The binder covers a tyrosine-rich surface of the sex-regulated protein janus-B, where strands bearing a lysine and an arginine meet several loops and the start of a helix. It is an antibody Fv, numbered sequentially along each chain rather than by an antibody scheme, and its residues are marked heavy or light.

Target sequence: MASLSTIKDVDIDPSGVFKYILIEATDKATRESKMIVRGYGKCPYHADILDSVKEKETKDSKFKCVGGGRINHDNDNKKILVYGYSVGYGKADHQITVDILKKDYPEYKIEFSDEGY

Starting design: VH: QVQLQQSGPGLVKPSQTLSLTCGISGDSITSSGVSWNWLRQSPSRGLEWLGRTQYLPQWNNDYAVSMKSRITINPDTSRNQFSLQLNSVTPEDTAVYYCARARFNGSTGFPLGIDVWGRGTLVTVSS VL: QSVLTQPPSASGTPGQRVTISCSGSSSNIGKNNVNWYQQVPGKPPKLLIYYNNKRPSGVSDRFSGSKSGTSASLAISGLQSEDEADYYCEAPDQKTDAAVFGGGTKLTVL

Structure prediction before any mutation:
Amino acid sequence: MASLSTIKDVDIDPSGVFKYILIEATDKATRESKMIVRGYGKCPYHADILDSVKEKETKDSKFKCVGGGRINHDNDNKKILVYGYSVGYGKADHQITVDILKKDYPEYKIEFSDEGY
Amino acid sequence: QVQLQQSGPGLVKPSQTLSLTCGISGDSITSSGVSWNWLRQSPSRGLEWLGRTQYLPQWNNDYAVSMKSRITINPDTSRNQFSLQLNSVTPEDTAVYYCARARFNGSTGFPLGIDVWGRGTLVTVSS
Amino acid sequence: QSVLTQPPSASGTPGQRVTISCSGSSSNIGKNNVNWYQQVPGKPPKLLIYYNNKRPSGVSDRFSGSKSGTSASLAISGLQSEDEADYYCEAPDQKTDAAVFGGGTKLTVL
Repeated sequence: MASLSTIKDVDIDPSGVFKYILIEATDKATRESKMIVRGYGKCPYHADILDSVKEKETKDSKFKCVGGGRINHDNDNKKILVYGYSVGYGKADHQITVDILKKDYPEYKIEFSDEGY
Repeated sequence: QVQLQQSGPGLVKPSQTLSLTCGISGDSITSSGVSWNWLRQSPSRGLEWLGRTQYLPQWNNDYAVSMKSRITINPDTSRNQFSLQLNSVTPEDTAVYYCARARFNGSTGFPLGIDVWGRGTLVTVSS
Repeated sequence: QSVLTQPPSASGTPGQRVTISCSGSSSNIGKNNVNWYQQVPGKPPKLLIYYNNKRPSGVSDRFSGSKSGTSASLAISGLQSEDEADYYCEAPDQKTDAAVFGGGTKLTVL
């Protein structure tokens, strides 16, 4: 019925600075998994993002936050910076996030930073 | 040695804005692996974390749920200080206010405790 | 109400071992590390234990911490009169990205 292919790899705000999480989505039937990126300025906490995903997405999959951070989405200059961490979920592997984002934003300059630590 | 110097008025009238400033010596407000926090303490509520600002490599703020509608924390890199503004205060906001530095693990992002504290500023909210 | 629960008081005699408990939930202590602070009256809190069981430089090895499930414990061995203080536990909370504290434990040394 529903499969991992029906779940977008990326769903982030079109611009601005917002919290994001890296999620392992696992299909309950096949046990296959993929990493997905979610981030929204309307979510003041990383846990709000996970709750939103669990509420909106198919119940045929499980969603596990494997870390968080922030995204600076500069749409005007076609730049994305991935950085920071979640106090509760830890720092995401931002390289994974960047690799996923490049597929959806092939013309962007997409970087990550582990600086500030 | 890192030291935090607090300043601001000790008496604020109800419905007004509480404003405090914390100067940093012996460290930079943009230093990696740290965050700059405001806390308060009262007999009725104990210790409460209010919020923080940190440089990652952009300024990022986090606020306690209970304070989110009323609180602002601003860094000032040119003065190496950060401020607290708490709007619409009531007598329940009477407390000793602390600024503080917290550390975190740069690889994992997990906090490592609040290792430097200001000496505290008693703020009384009363007519 | 404090988010983490501590007994309001504890007591002991010099030389004894005293423990102070801290109870939380799956969103804080259950998923995250615990820190402890000592507060002598009239002074700000001082970091005593971080990352469940680590001591900052200058903190006596008479202080130790542990964590199990959603609870944490501070132990003070060889109790001394100087240990008379308030003790607070603290942990990050996953739901709110916040630091949450216990209500504090007043330790009296007889």

All structures and outcomes here are computed predictions about the interface, not measurements. Each trial edits the best design so far, called the parent, and is compared with it.

## Trial 1: Heavy 56 and 110, light 95

The edits are heavy Leu56 to Met, heavy Phe110 to Thr and light Lys95 to Ser. On the target, the leucine rests against Tyr83, Tyr85 and Gly116, the phenylalanine covers Tyr89 and Gly90, and the lysine grazes Tyr45 and Ala47. Would this variant be predicted to bind less well than the parent?

Result: Yes, far less well. The complex cannot be modelled reliably, so no contacts explain the drop and no single edit takes the blame.

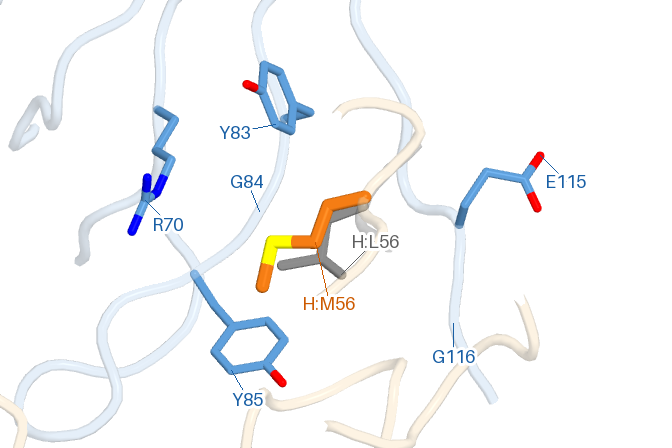
Heavy Leu56 to Met near target Tyr83, Tyr85 and Gly116, with the old side chain gray, the new one orange and target residues blue. Dashes in these pictures mark polar contacts in a single prediction; the text follows the consensus of the predictions, so the two can differ.

## Trial 2: Heavy 110

Heavy Phe110 to Thr now comes alone, removing the ring that lies on target Tyr89 and Gly90. Is it predicted to be favourable or unfavourable?

Result: Neither; it looks neutral, and the parent stays. Threonine makes no lasting target contact, while heavy Ser107 gains one with target Tyr117. The ring seems dispensable, and its loss alone cannot explain trial 1.

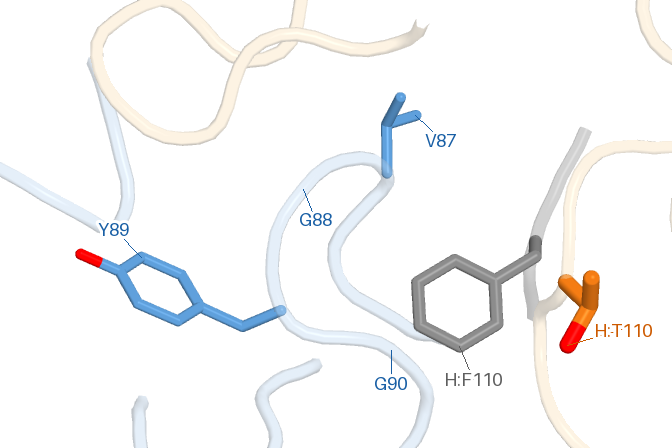
Heavy Phe110 to Thr beside target Tyr89 and Gly90.

## Trial 3: Heavy 57

Heavy Pro57 sits against target Tyr83 and Ser113. What is the expected effect of heavy Pro57 to Lys?

Result: Binding is expected to stay about the same, and the edit is dropped. Lysine reaches target Leu81, Ser113 and Glu115 but leaves Tyr83, which may be an even trade.

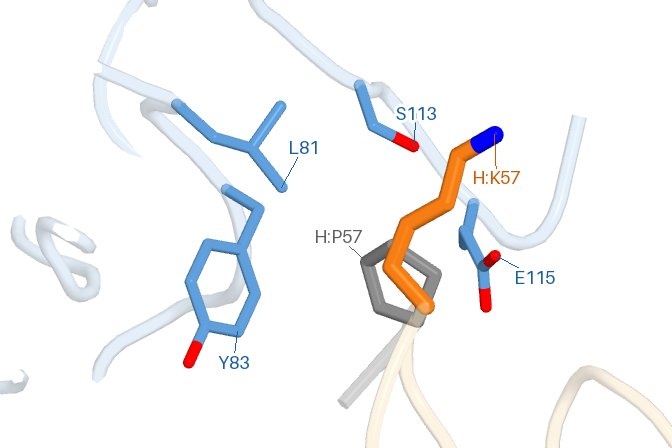
Heavy Pro57 to Lys among target Leu81, Tyr83, Ser113 and Glu115.

## Trial 4: Heavy 57

Heavy Pro57 to Val puts a small branched side chain where proline meets target Tyr83 and Ser113. What happens to predicted binding strength?

Result: It increases, and this variant becomes the parent. Valine touches both target Leu81 and Tyr83, and bridging these hydrophobic side chains probably helps. Heavy Val65 also gains a backbone hydrogen bond to target Tyr45, but it does so in the neutral lysine variant too.

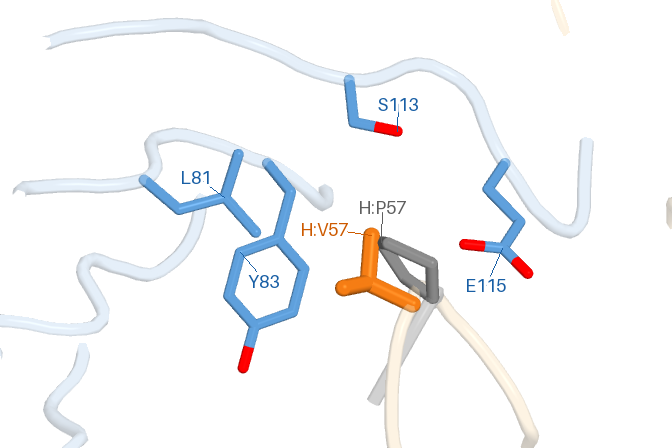
Heavy Pro57 to Val beside target Leu81 and Tyr83.

## Trial 5: Heavy 58, 60 and 108

This trial combines heavy Gln58 to Trp, heavy Asn60 to Trp and heavy Thr108 to Gln. The glutamine hydrogen-bonds to target Asn72, the asparagine touches target Arg70 and bonds to Tyr83, and the threonine pairs backbones with target Lys91. Where does the variant stand against the parent?

Result: Far behind in predicted binding, with no dependable model of the complex. Two tryptophans may crowd a polar patch, though the edits cannot be separated.

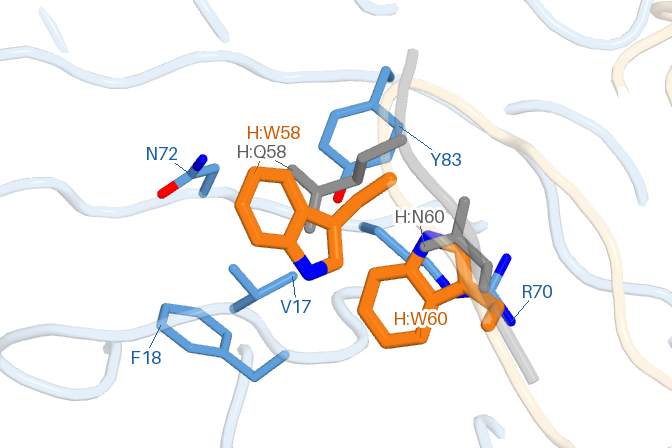
Heavy Asn60 to Trp and Gln58 to Trp near target Arg70, Asn72 and Tyr83.

## Trial 6: Heavy 60

Heavy Asn60 lies against target Arg70 and hydrogen-bonds to target Tyr83. Would heavy Asn60 to Asp be expected to weaken binding?

Result: No, it is predicted to bind better, and the edit is kept. Aspartate retains the hydrogen bond, packs against both residues and adds a salt bridge to the arginine. The likely benefit is a complementary charge with almost no change of shape.

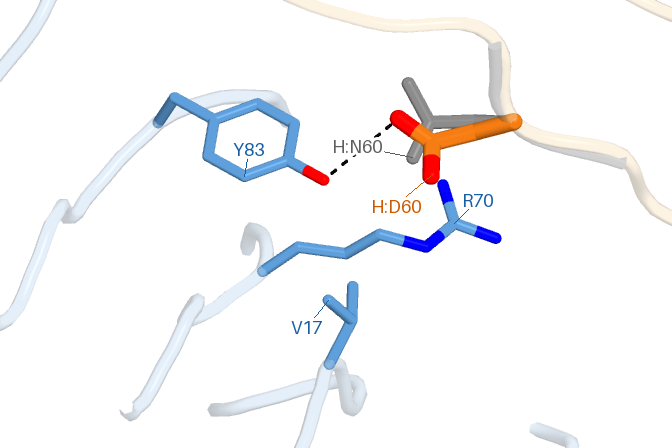
Heavy Asn60 to Asp beside target Arg70 and Tyr83.

## Trial 7: Light 94

Light Gln94, in CDR-L3, lies along target Gly88 and Tyr89 and hydrogen-bonds to the glycine's backbone. Is light Gln94 to Trp favourable or unfavourable?

Result: Strongly unfavourable for predicted binding. Tryptophan still touches both residues and reaches target Ala47, but loses the hydrogen bond. Its rigid bulk may fit poorly against this loop, despite the added contact.

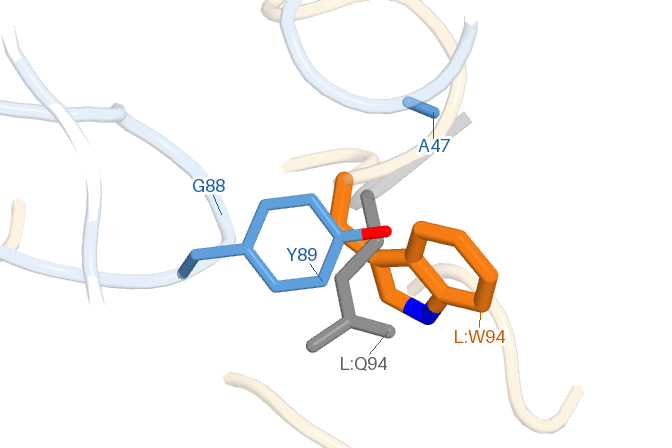
Light Gln94 to Trp near target Ala47, Gly88 and Tyr89.

## Trial 8: Heavy 107

Heavy Ser107, in CDR-H3, only brushes target Lys91. What effect should we expect from heavy Ser107 to His?

Result: Essentially no effect on binding is expected, so serine stays. Histidine is just as loosely in touch with the lysine, suggesting that this position is peripheral.

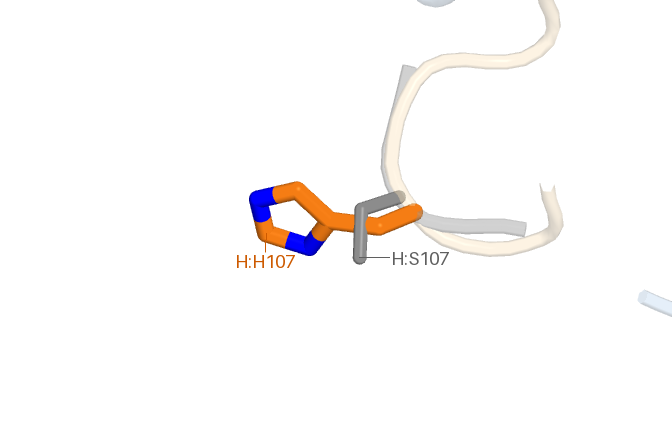
Heavy Ser107 to His, with no target residue near enough to draw.

## Trial 9: Light 97

Light Asp97 forms a salt bridge with target Lys19, hydrogen-bonds to target His46 and Ser86, and rests on target Tyr45. How does light Asp97 to Asn affect modelled binding strength?

Result: It falls sharply. Asparagine loses the salt bridge and those hydrogen bonds, turning to the backbone of target Val87 and Gly88. Since the two side chains are similar in size, the negative charge is probably what matters.

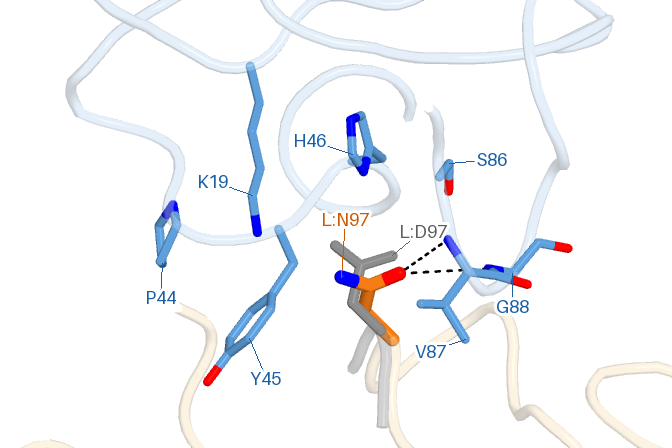
Light Asp97 to Asn among target Lys19, Tyr45, His46, Val87 and Gly88.

## Trial 10: Heavy 57

Heavy Val57 to Pro restores the starting residue where valine spans target Leu81 and Tyr83. Where does this variant stand relative to the parent?

Result: Behind it in predicted binding, so valine remains. Proline touches target Tyr83, Ser113 and Glu115 but misses Leu81, supporting the idea that it pays to hold the leucine and tyrosine together.

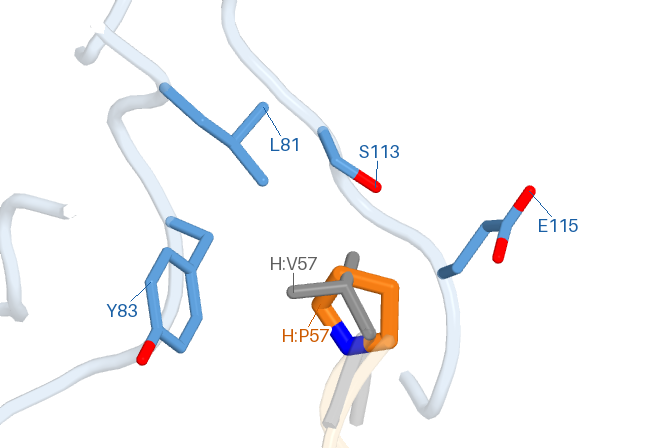
Heavy Val57 to Pro among target Leu81, Tyr83, Ser113 and Glu115.

## Trial 11: Heavy 58 and 104, light 94

The edits are heavy Gln58 to Met, heavy Phe104 to Trp and light Gln94 to Arg. In that order, the old residues contact target Asn72 and Tyr83, Tyr85 and Tyr117, and Gly88 and Tyr89. Would predicted binding be weaker than the parent's?

Result: Yes, weaker. Methionine packs against target Val17, Asn72 and Tyr83 but lacks glutamine's hydrogen bond to Asn72. Tryptophan loses target Tyr117, arginine preserves the contacts at its position, and some heavy-chain packing disappears elsewhere. The lost bond is a plausible cause, but it is not isolated.

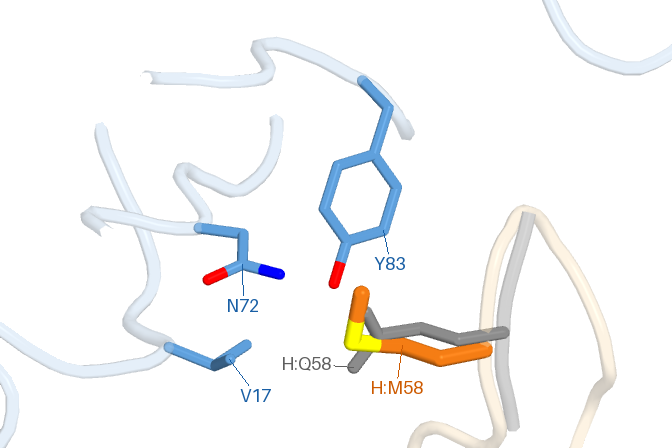
Heavy Gln58 to Met beside target Val17, Asn72 and Tyr83.

## Trial 12: Heavy 58

Heavy Gln58 to Ser shortens the side chain that bonds to target Asn72 and leans on target Tyr83. Is that favourable or unfavourable?

Result: Unfavourable for predicted binding. Serine loses the bond and only skims the tyrosine, and heavy Asp60 stops packing against that ring too. Polarity apparently is not enough without reach.

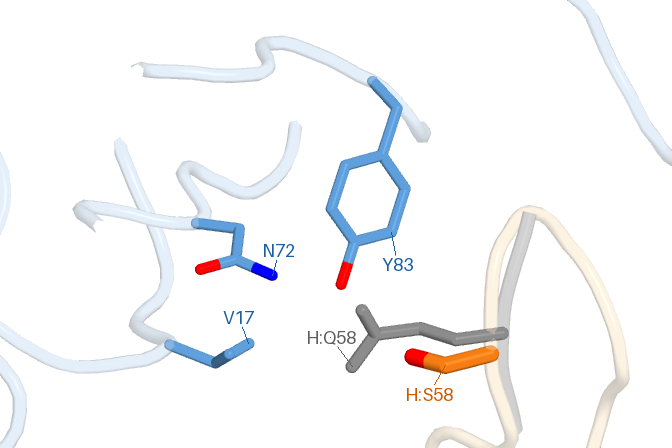
Heavy Gln58 to Ser near target Val17, Asn72 and Tyr83.

## Trial 13: Heavy 60, light 32 and 94

Here heavy Asp60 to Phe joins light Asn32 to Lys and light Gln94 to Glu. The aspartate pairs with target Arg70, and both light residues hydrogen-bond to the backbone of target Gly88. What is the expected effect?

Result: Binding is expected to diminish greatly, and the binder's placement becomes uncertain. Phenylalanine cannot form the salt bridge, which may contribute, but any of the edits could be responsible.

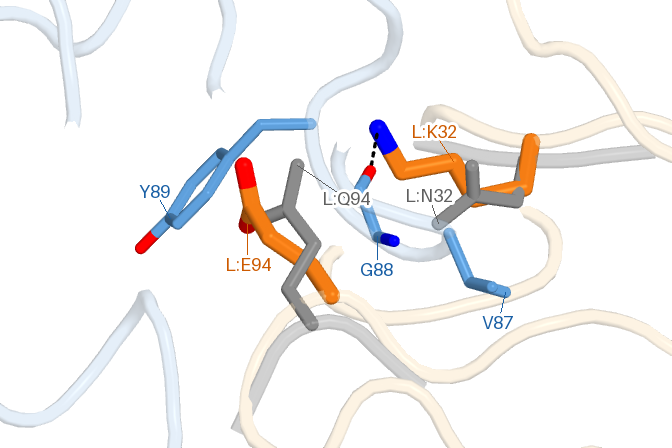
Light Gln94 to Glu and Asn32 to Lys near target Val87, Gly88 and Tyr89.

## Trial 14: Heavy 104

Heavy Phe104, in CDR-H3, contacts target Tyr85 and Tyr117. What does heavy Phe104 to Ile do to computed binding strength?

Result: It is about unchanged, and the parent stays. Isoleucine keeps only target Tyr85, while light Asn32 gains packing against target Gly88. A nonaromatic hydrophobic residue seems sufficient here.

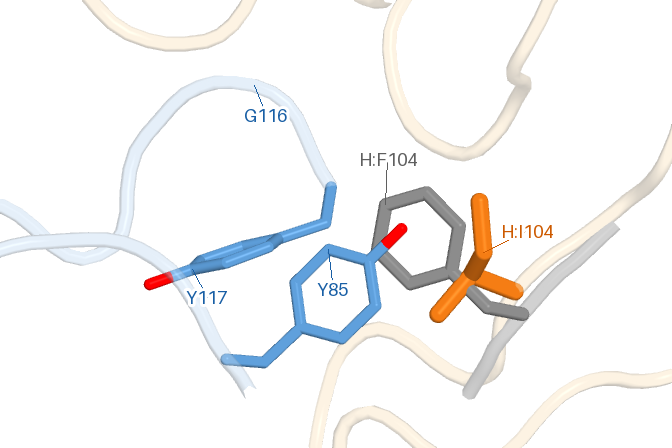
Heavy Phe104 to Ile near target Tyr85 and Tyr117.

## Trial 15: Heavy 55, light 93 and 94

The edits are heavy Tyr55 to His, light Asp93 to Gln and light Gln94 to Trp. The first two old residues graze target Gly116 and Gly88 respectively, and the third bonds to the backbone of target Gly88. How does the variant compare with the parent?

Result: It is predicted to fall far behind. Tryptophan again lacks the hydrogen bond, and light Asp97 shifts its packing from target Tyr45 and His46 to Val87. Given trial 7, the tryptophan could be enough to explain this.

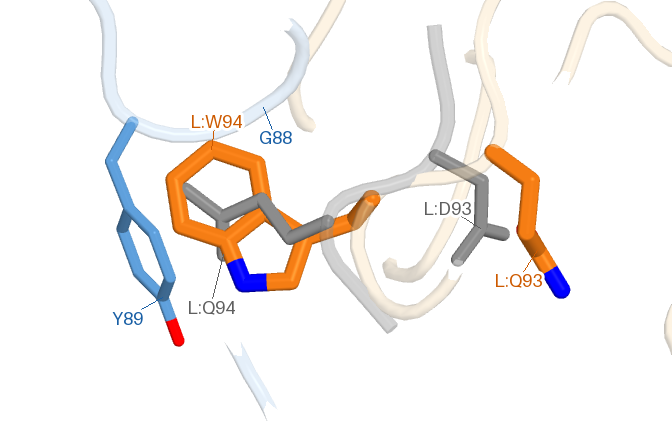
Light Gln94 to Trp and Asp93 to Gln beside target Gly88 and Tyr89.

## Trial 16: Light 32, 94 and 98

This trial combines light Asn32 to Leu, light Gln94 to Arg and light Ala98 to Gly. The asparagine and glutamine bond to the backbone of target Gly88, while the alanine has no consistent contact. Would the variant be expected to bind less well?

Result: No, it is predicted to bind better, and all three edits are kept. Leucine trades its predecessor's bond for packing against target Gly88, arginine preserves glutamine's contacts, and glycine just reaches target Val87. Light Asp97 loses its bond to target Ser86. The contacts do not clearly explain the gain, and the credit belongs to the set.

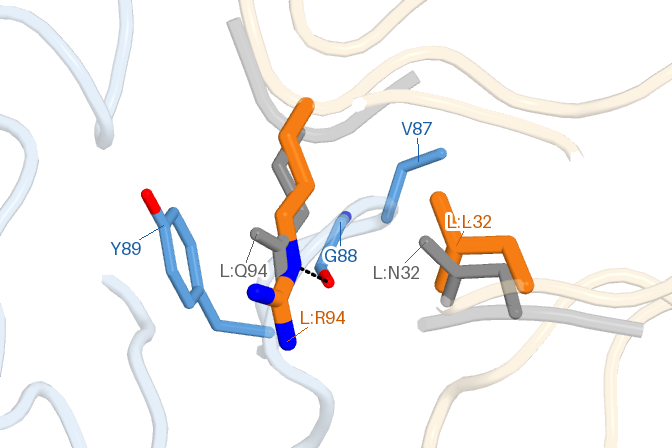
Light Gln94 to Arg and Asn32 to Leu beside target Val87, Gly88 and Tyr89.

## Trial 17: Light 94

Light Arg94 bonds to the backbone of target Gly88 and lies against it and target Tyr89. Is light Arg94 to Thr favourable or unfavourable?

Result: Neither; predicted binding is about level, and arginine stays. Threonine keeps only the packing against the glycine. The hydrogen bond thus seems optional in this parent, which points to bulk as tryptophan's likelier problem.

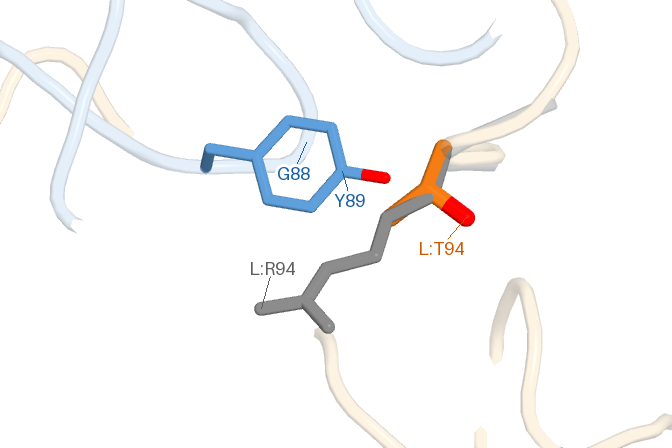
Light Arg94 to Thr beside target Gly88 and Tyr89.

## What this target wants

The best design overall carries heavy Pro57 to Val, heavy Asn60 to Asp, light Asn32 to Leu, light Gln94 to Arg and light Ala98 to Gly. It is predicted to bind far better than the start, with a confidently modelled interface.

Final design: VH: QVQLQQSGPGLVKPSQTLSLTCGISGDSITSSGVSWNWLRQSPSRGLEWLGRTQYLVQWDNDYAVSMKSRITINPDTSRNQFSLQLNSVTPEDTAVYYCARARFNGSTGFPLGIDVWGRGTLVTVSS VL: QSVLTQPPSASGTPGQRVTISCSGSSSNIGKLNVNWYQQVPGKPPKLLIYYNNKRPSGVSDRFSGSKSGTSASLAISGLQSEDEADYYCEAPDRKTDGAVFGGGTKLTVL

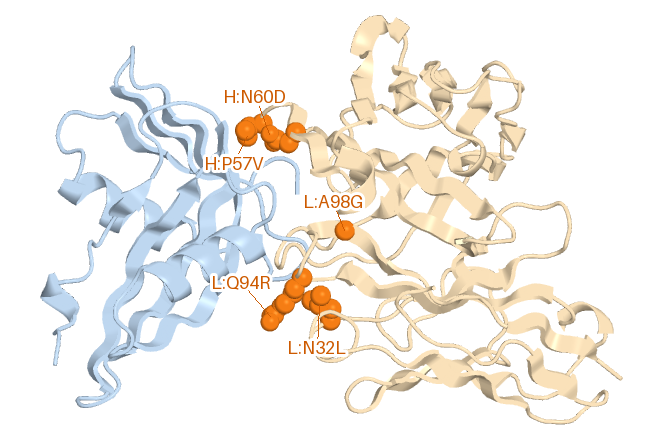
The whole final complex, with the target pale blue, the binder pale orange and side chains that differ from the start as orange spheres.

The predictions favour negative charges facing the target's basic residues: aspartate at heavy 60 for target Arg70, and at light 97 for target Lys19. Heavy Asp62, never edited, pairs with both. Around target Tyr83, they favour a compact hydrophobic valine at heavy 57 that also reaches target Leu81, and a glutamine at heavy 58, long and polar enough to bond to target Asn72.

Along the target loop from Val87 to Tyr89, they favour light Leu32, Arg94 and Gly98 as a group, with threonine about as good at light 94. Heavy 104, 107 and 110 each tolerate a substitution, without gain.

The predictions argue against tryptophan at light 94, removing the charge at light 97 or heavy 60, and shortening heavy 58. Large aromatic residues at heavy 58 and 60 also look risky, though they appear only alongside other edits.